Q: The target is the PhnA protein from Oceanospirillaceae: MSRSHAHHQERTSGLSIFGKDLVRRSGAHCELCDAHRVALHIYEVPPAPKLPDLNDCLMLCDLCLDQIERPKRRDNNHWRCLNHAIWSDVPVVKMLAIAMLQQVAEEEPWALALFEQVYLTDDELRWQAQITLP

The starting binder is a nanobody: AVQLQASGGGFVQPGGSLRLSCAASGFTVRNLAVGWFRQAPGKEREFVSAIGPVRGRTYYADSVKGRFTISRDNSKNTVYLQMNSLRAEDTATYYCAADWRIKGSDSKPAYWGQGTQVTVSS

Folding the sequences together gives this model.
Amino acid sequence: MSRSHAHHQERTSGLSIFGKDLVRRSGAHCELCDAHRVALHIYEVPPAPKLPDLNDCLMLCDLCLDQIERPKRRDNNHWRCLNHAIWSDVPVVKMLAIAMLQQVAEEEPWALALFEQVYLTDDELRWQAQITLP
Amino acid sequence: AVQLQASGGGFVQPGGSLRLSCAASGFTVRNLAVGWFRQAPGKEREFVSAIGPVRGRTYYADSVKGRFTISRDNSKNTVYLQMNSLRAEDTATYYCAADWRIKGSDSKPAYWGQGTQVTVSS
């Protein structure tokens, strides 16, 4: 098992204490694409803090995880859900959605147009400045 | 903490070239707009150039179009301003800045670096 894989497993075990709260907040839906009756995983918006923080976590389906973690395999049509997700009342969901929108906007005119509508508070600007996606 | 460190200033003859660097820390330069502003003694700070996030759309003040080129190197987390065909009126302290958007003279960026002096002497 690689060092990266072992570290992930230890952190995932520590994050499991958030599971009940995250299922309740998400309604057992993917918090980006709203898929339900699918396997969901706790995702930490990078960069992960030294200690796990519920406010940096959300529930994602396998498809959203794959689409985030494998940018070479990205299907930009999957990301049409960002039209809704960037307006989420859940801060971490909004932040991840906007960060993902930035990447999709490199290739898609619809995403660029949507990105141009995004205005951030000072705190959101600080958060966006730090987010690191693959 | 977001930090911007401008460097590369110096003395140059008219018609000469300089390259300014804006090294960023505390954020990924691809994620924000990064721009250059300049201020000559006794004058207001003015917009020079900016590069946007994502696709890196570029913007230039009319006074520098065709002479200055802004670029971004994501691997070094650095933005550059290549200044060619320098003129006496380009003499100023140059500041790099960052915000969600920087498009021109109406922009008021949230983050500022320390300045680097450019002097074009005849």
């Amino acid at each position: 098992m690689s060092r990266s894989h072992a570290h992930h497993q230890e952190r995932t075990s520590g994050l499991s204490i958030f599971g009940k709260d995250l299922v309740r907040r998400s309604g057992a839906h993917c918090e980006l694409c709203d898929a339900h009756r699918v396997a969901l995983h706790i995702y930490e918006v990078p960069p992960a803090p030294k200690l796990p923080d519920l406010n940096d976590c959300l529930m994602l389906c396998d498809l959203c995880l794959d689409q985030i973690e494998r940018p070479k395999r990205r299907d930009n049509n999957h990301w049409r859900c960002l039209n809704h997700a960037i307006w989420s009342d859940v801060p971490v969901v909004k932040m991840l959605a906007i960060a993902m929108l930035q990447q999709v906007a490199e290739e898609e005119p619809w995403a660029l147009a949507l990105f141009e509508q995004v205005y951030l508070t000072d705190d959101e600007l600080r958060w966006q400045a730090q987010i690191t996606l693959p | 903490a977001v930090q911007l460190q401008a460097s590369g200033g110096g003395f140059v003859q008219p018609g000469g070239s300089l390259r300014l660097s804006c090294a960023a820390s505390g954020f990924t330069v691809r994620n924000l707009a990064v721009g250059w502003f300049r201020q000559a003694p006794g004058k207001e700070r003015e917009f020079v150039s900016a590069i946007g996030p994502v696709r890196g759309r570029t913007y230039y003040a009319d006074s520098v179009k065709g002479r200055f080129t802004i670029s971004r190197d994501n691997s070094k987390n650095t933005v550059y301003l290549q200044m060619n065909s320098l003129r006496a009126e380009d003499t100023a302290t140059y500041y790099c800045a960052a915000d969600w958007r920087i498009k021109g003279s109406d922009s008021k960026p949230a983050y500022w670096g320390q300045g680097t002096q450019v002097t074009v002497s005849s």

Where do they meet?

A: All structures and binding outcomes here are computed predictions, with no laboratory measurement behind them. Numbering runs sequentially along each chain, without an antibody scheme.

The site is largely helical. In the binder's CDR3 loop, W100 rests against target I98, Q102, F115, V118, L120, L125 and Q128, while binder R101 hydrogen-bonds to nearby target backbone. CDR2 lies by target A105, E106, L112 and F115, and CDR1 reaches target Q102, E106 and A129. This design is the initial baseline, meaning the best so far, on which each candidate is built.

Q: Will the target be bound less tightly after the binder swaps R30K/R101D?

A: Yes, far less tightly, by prediction. Binder R30 forms a salt bridge with target E106, and R101 bonds to the backbone of target F115, E116 and V118. The candidate cannot be placed reliably. Aspartate may be repelled by E116, though either swap could contribute.

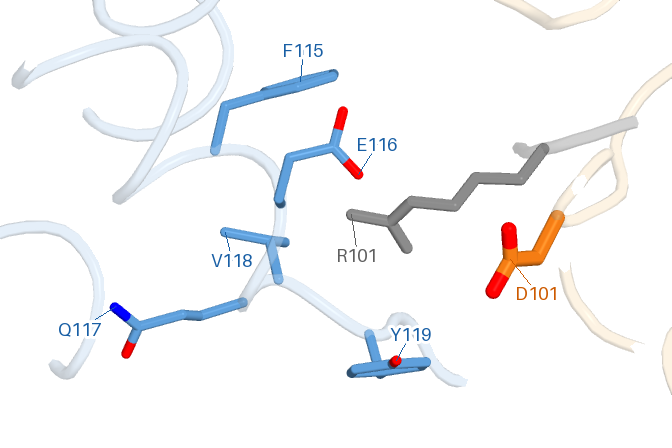
R101D overlaid on the baseline pose near target F115, E116 and V118, with the old side chain gray, the new one orange and target residues blue. The close-ups each come from a single predicted structure, whose polar contacts are dashed; some don't hold up in repeat predictions, and the text doesn't count them.

Q: Is N31R/R101S better, worse or the same as the baseline for binding?

A: Much worse, as modelled, with no dependable pose. Binder N31 bonds through its backbone to target Q102, and arginine may crowd that spot. Serine is probably too short to reproduce R101's hydrogen bonds.

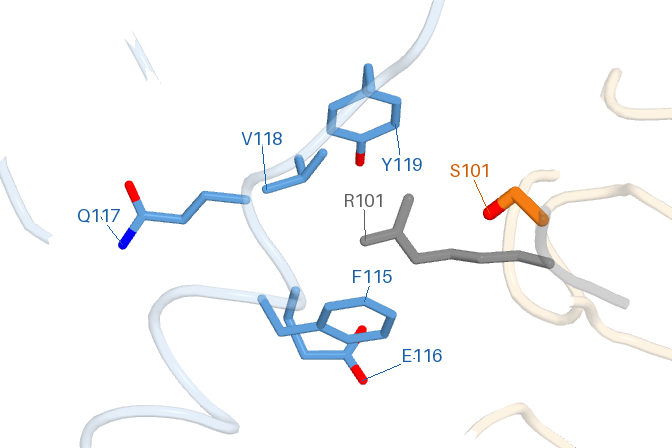
R101S overlaid on the baseline pose, beside target F115 through Y119.

Q: Does T28L/R55I show enhanced affinity over the baseline?

A: Yes, predicted affinity is enhanced. Binder R55 bonds to the backbone of target A105 and E106, whereas isoleucine only grazes target A105 and L112. Neither residue at binder position 28 makes a consistent contact, so the contacts leave the gain unexplained. Both swaps enter the baseline.

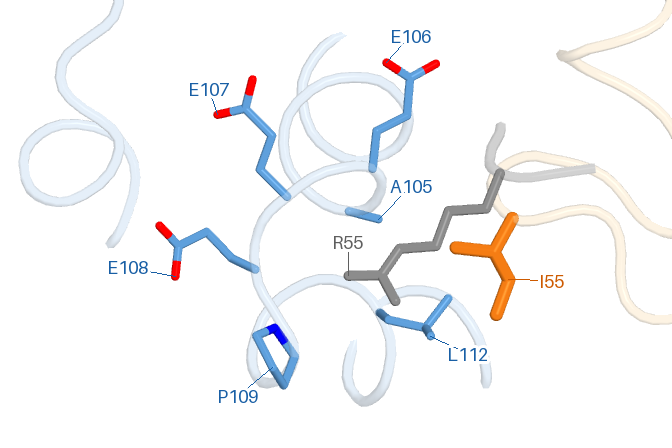
R55I beside target A105, E106 and L112.

Q: Does G26H/L32Q make this a weaker binder?

A: Yes, far weaker in the prediction, and its placement is uncertain. Binder G26 lightly brushes target A129 and Q130, as L32 does target L125 and A129. Histidine may restrict a turn that glycine allows, and polar glutamine may suit those nonpolar neighbours less than leucine does.

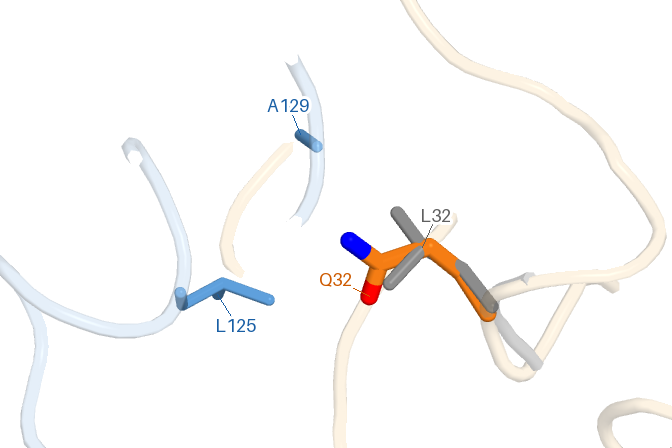
L32Q overlaid on the baseline pose, near target L125 and A129.

Q: Will the target be held less tightly after F27R/Y111D?

A: Yes, a much looser hold is predicted, without a clear pose. Binder F27 leans on target A129, and binder Y111 on target L125. Each swap trades an aromatic ring for a charge, probably a poor match for nonpolar surface.

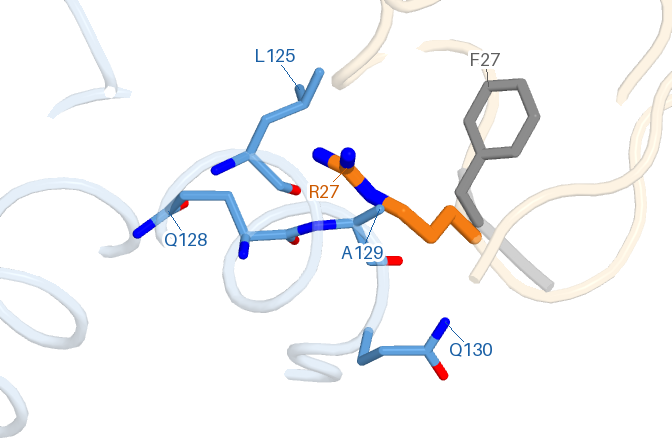
F27R overlaid on the baseline pose, near target L125, Q128 and A129.

Q: Does W100E/R101H bind better, worse or the same?

A: Far worse, by computation, with no trustworthy pose. Glutamate would put a charge where binder W100 covers hydrophobic target residues. Histidine probably lacks the reach of binder R101, which here bonds to target backbone and lies against target Y119.

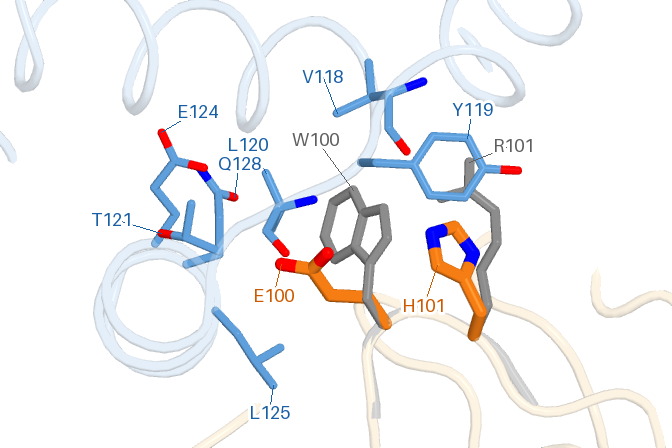
W100E/R101H overlaid on the baseline pose, near target V118, Y119, L120 and L125.

Q: Is affinity enhanced with F27R/R101I?

A: No, predicted affinity is greatly diminished, and the pose is unresolved. The binder gives up the ring that meets target A129, and isoleucine's side chain cannot donate hydrogen bonds to target F115, E116 or V118. Either loss could matter.

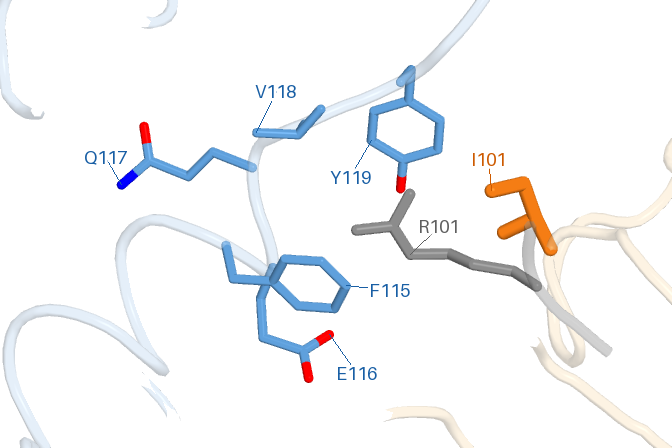
R101I overlaid on the baseline pose, beside target F115 through Y119.

Q: Does I55G/R57K weaken the binder?

A: No, it is predicted to be much stronger. Binder I55's faint contacts give way to a hydrogen bond between G55's backbone and target E106. Binder position 57 has no lasting contact before or after.

Elsewhere, binder R30 gains a bond to the backbone of target L133, and N31 to that of target Q128 and I131, while V54 loses contact with target Q102. Glycine's flexibility may let the loops settle differently, but the swaps' effects cannot be separated. Both join T28L in the baseline.

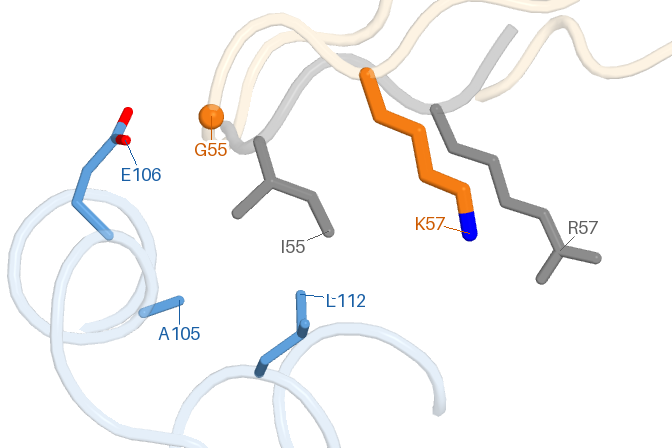
I55G/R57K with target A105, E106 and L112.

Q: Will binding be less tight after L28F/V54K?

A: Yes, far less tight, as modelled. Binder F28 keeps leucine's contact with target T132 but lacks its backbone bond to target A129. Binder V54 nestles against target A105, E106, L112 and F115, whereas lysine meets only Q102 and E106. Binder W100 also loses its bond to target V118's backbone. Position 54 seems to need nonpolar packing despite the acidic neighbour.

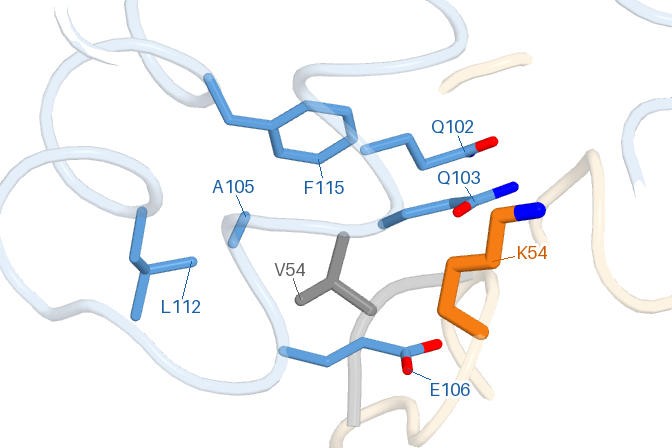
V54K among target Q102, A105, E106, L112 and F115.

Q: Is G55R/W100L better, worse or the same for binding?

A: Much worse in the prediction, with no reliable placement. Arginine may disturb binder G55's backbone bond to target E106. Leucine is hydrophobic, but is smaller than tryptophan and lacks the ring NH that can bond to target V118's backbone.

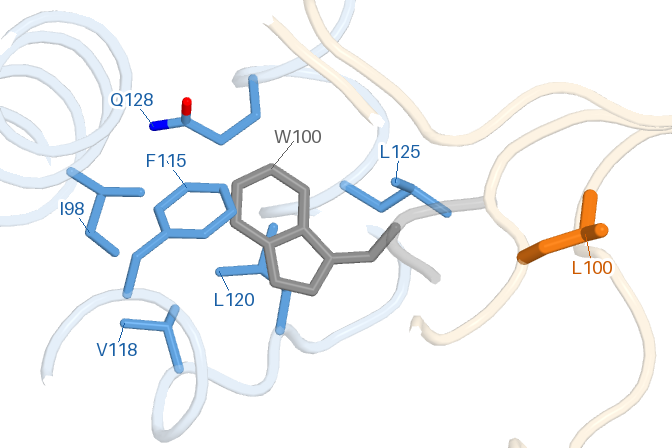
W100L overlaid on the baseline pose, among target I98, F115, V118 and L120.

Q: Does R30K/W100R show enhanced affinity?

A: No, computed affinity falls sharply. Binder K30 keeps the backbone bond to target Q102 but loses the bond to target L133. Binder R100 bonds to the backbone of target F115 and V118, yet gives up tryptophan's packing with target I98, L125 and Q128.

A backbone bond to target Q102 appears at binder P53 and disappears at N31, and binder R101 loses its bond to target F115. The new polar contacts apparently cannot offset the losses.

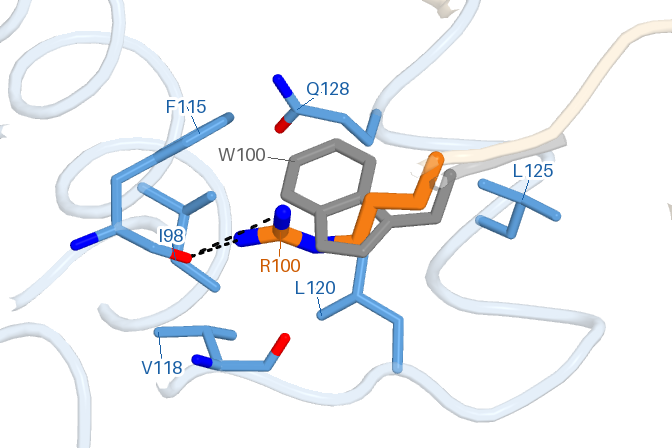
W100R among target I98, F115, V118, L125 and Q128.

Q: Does G26D/N31V make the binder weaker?

A: Yes, it is expected to be far weaker, and no pose is convincing. In this baseline, binder G26's backbone bonds to target Q130, and N31 bonds to the backbone of target Q128, A129 and I131. Valine lacks the amide for those bonds, and aspartate may strain the loop at position 26.

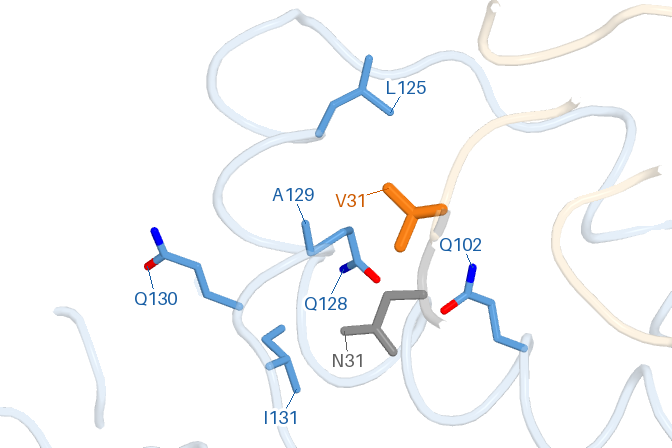
N31V near target Q102, Q128, A129 and I131.

Q: How does W100L/R101N compare: better, worse or the same?

A: Far worse, by prediction, with its position on the target uncertain. Leucine probably covers less of the hydrophobic patch. Asparagine is short and neutral, so it cannot keep the salt bridge that binder R101 now makes with target E116.

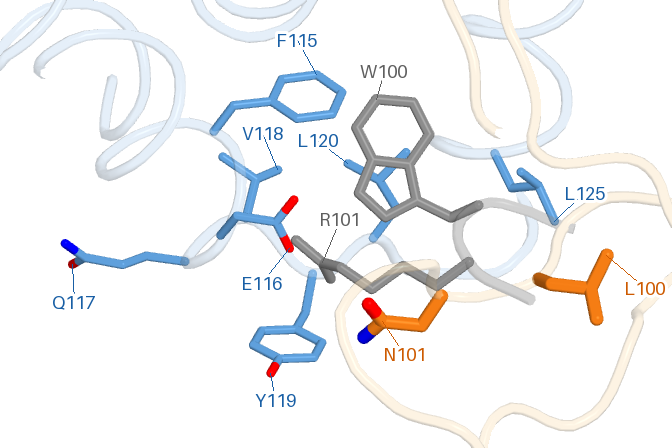
W100L/R101N overlaid on the baseline pose, near target F115, E116, V118 and L120.

Q: Does G55R/W100Y enhance affinity over the baseline?

A: No, modelled affinity is much diminished. Binder Y100 retains most of tryptophan's packing but loses target Q128 and the bond to target V118. Binder R55 bonds to target A105's backbone and rests against E106, replacing glycine's bond there.

Binder V54 regains target Q102, but the R30 bond to target L133, the N31 bond to target Q128 and the R101 salt bridge all go. Unlike G55R/W100L, this candidate has a defined pose, suggesting that a ring fits position 100 better than leucine.

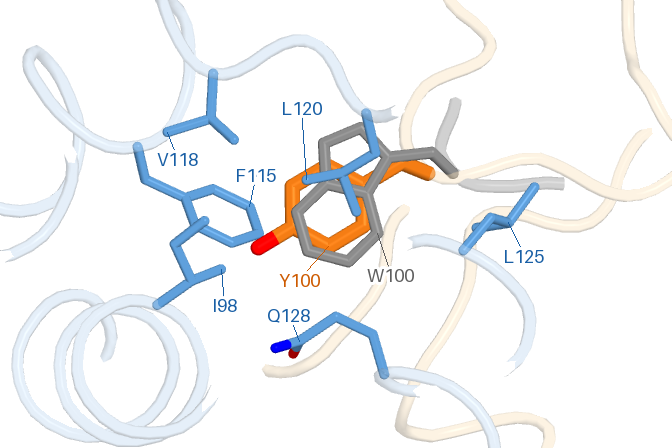
W100Y among target I98, F115, V118, L120 and Q128.

Q: Is the binder weaker with L32Y/G55Y?

A: Yes, much weaker, as computed, and it lacks a credible pose. Binder L32 now sits against target L125 and A129, and G55 bonds to target E106. A bulky tyrosine could crowd either spot.

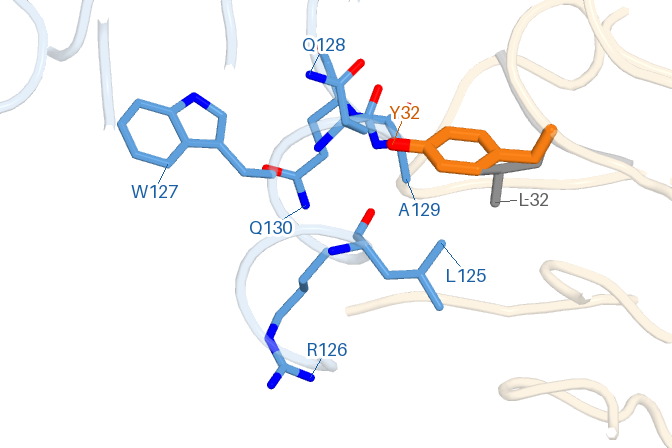
L32Y overlaid on the baseline pose, beside target L125 through Q130.

Q: Will the target be bound less tightly after W100K/Y111S?

A: Yes, far less tightly in the model, with no settled pose. Lysine would bring a charge to the patch around target F115 and L120, and serine is probably too small to replace binder Y111 against target L125.

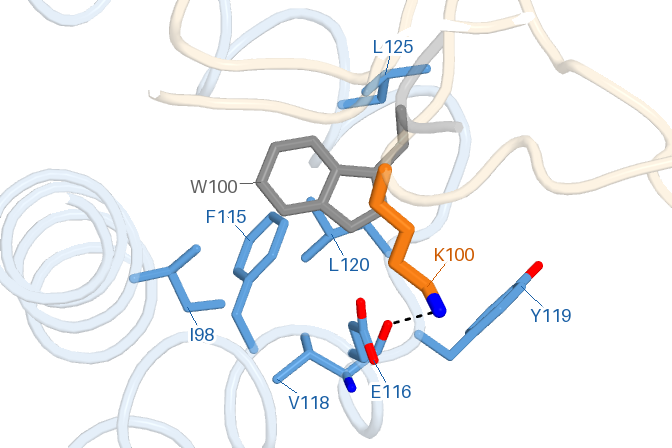
W100K among target I98, F115, V118, L120 and L125.

Q: Is V54L/R101W better, worse or the same as the baseline?

A: Predicted binding is far worse. Binder L54 meets target Q102 and E106 but loses A105, L112 and F115, just as lysine does, so size or shape probably matters too. Binder W101 lies against target F115 and E116 without arginine's hydrogen bonds or salt bridge. Binder R30 also loses its bond to target L133.

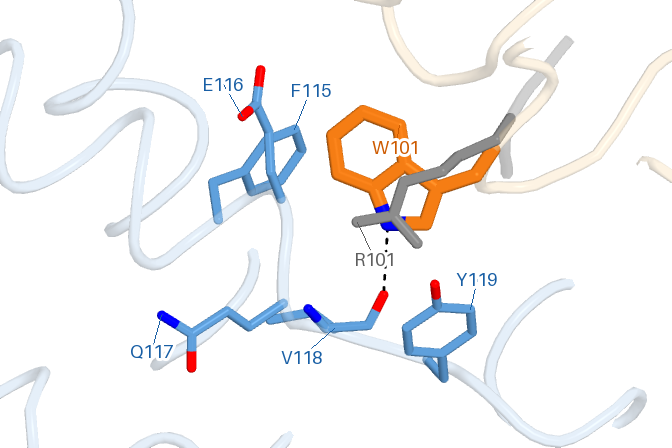
R101W beside target F115 through Y119.

Q: Which design ranks highest overall?

A: The one carrying T28L/R55G/R57K, predicted to bind far better than the start: AVQLQASGGGFVQPGGSLRLSCAASGFLVRNLAVGWFRQAPGKEREFVSAIGPVGGKTYYADSVKGRFTISRDNSKNTVYLQMNSLRAEDTATYYCAADWRIKGSDSKPAYWGQGTQVTVSS

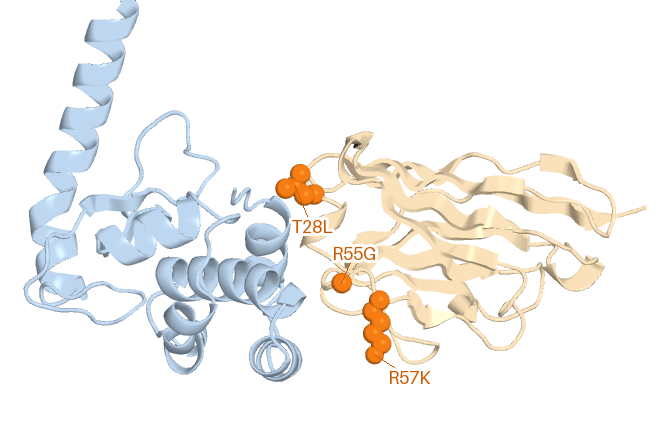
The whole final complex, with the target pale blue, the binder pale orange and side chains that differ from the start as orange spheres.

Q: What does this target want from a binder?

A: Because the swaps come in pairs, preferences at single positions are inferences. In CDR3, the predictions favor tryptophan at 100 to cover the target's hydrophobic patch, and arginine at 101 to bond to target backbone and pair with target E116. Binder K103 also pairs with E116, while the ring of binder Y111 covers target L125.

In CDR2, they favor compact, nonpolar valine at 54 and glycine at 55, whose backbone meets target E106. In CDR1, they favor glycine at 26, hydrophobic F27, L28 and L32 along target L125, A129 and T132, and hydrogen-bond donors R30 and N31 facing the target's C-terminal backbone.

They disfavor charged or smaller residues at binder position 100, losing arginine at 101, extra bulk at 54 or 55, and polar replacements for the side chains that cover target L125 and A129.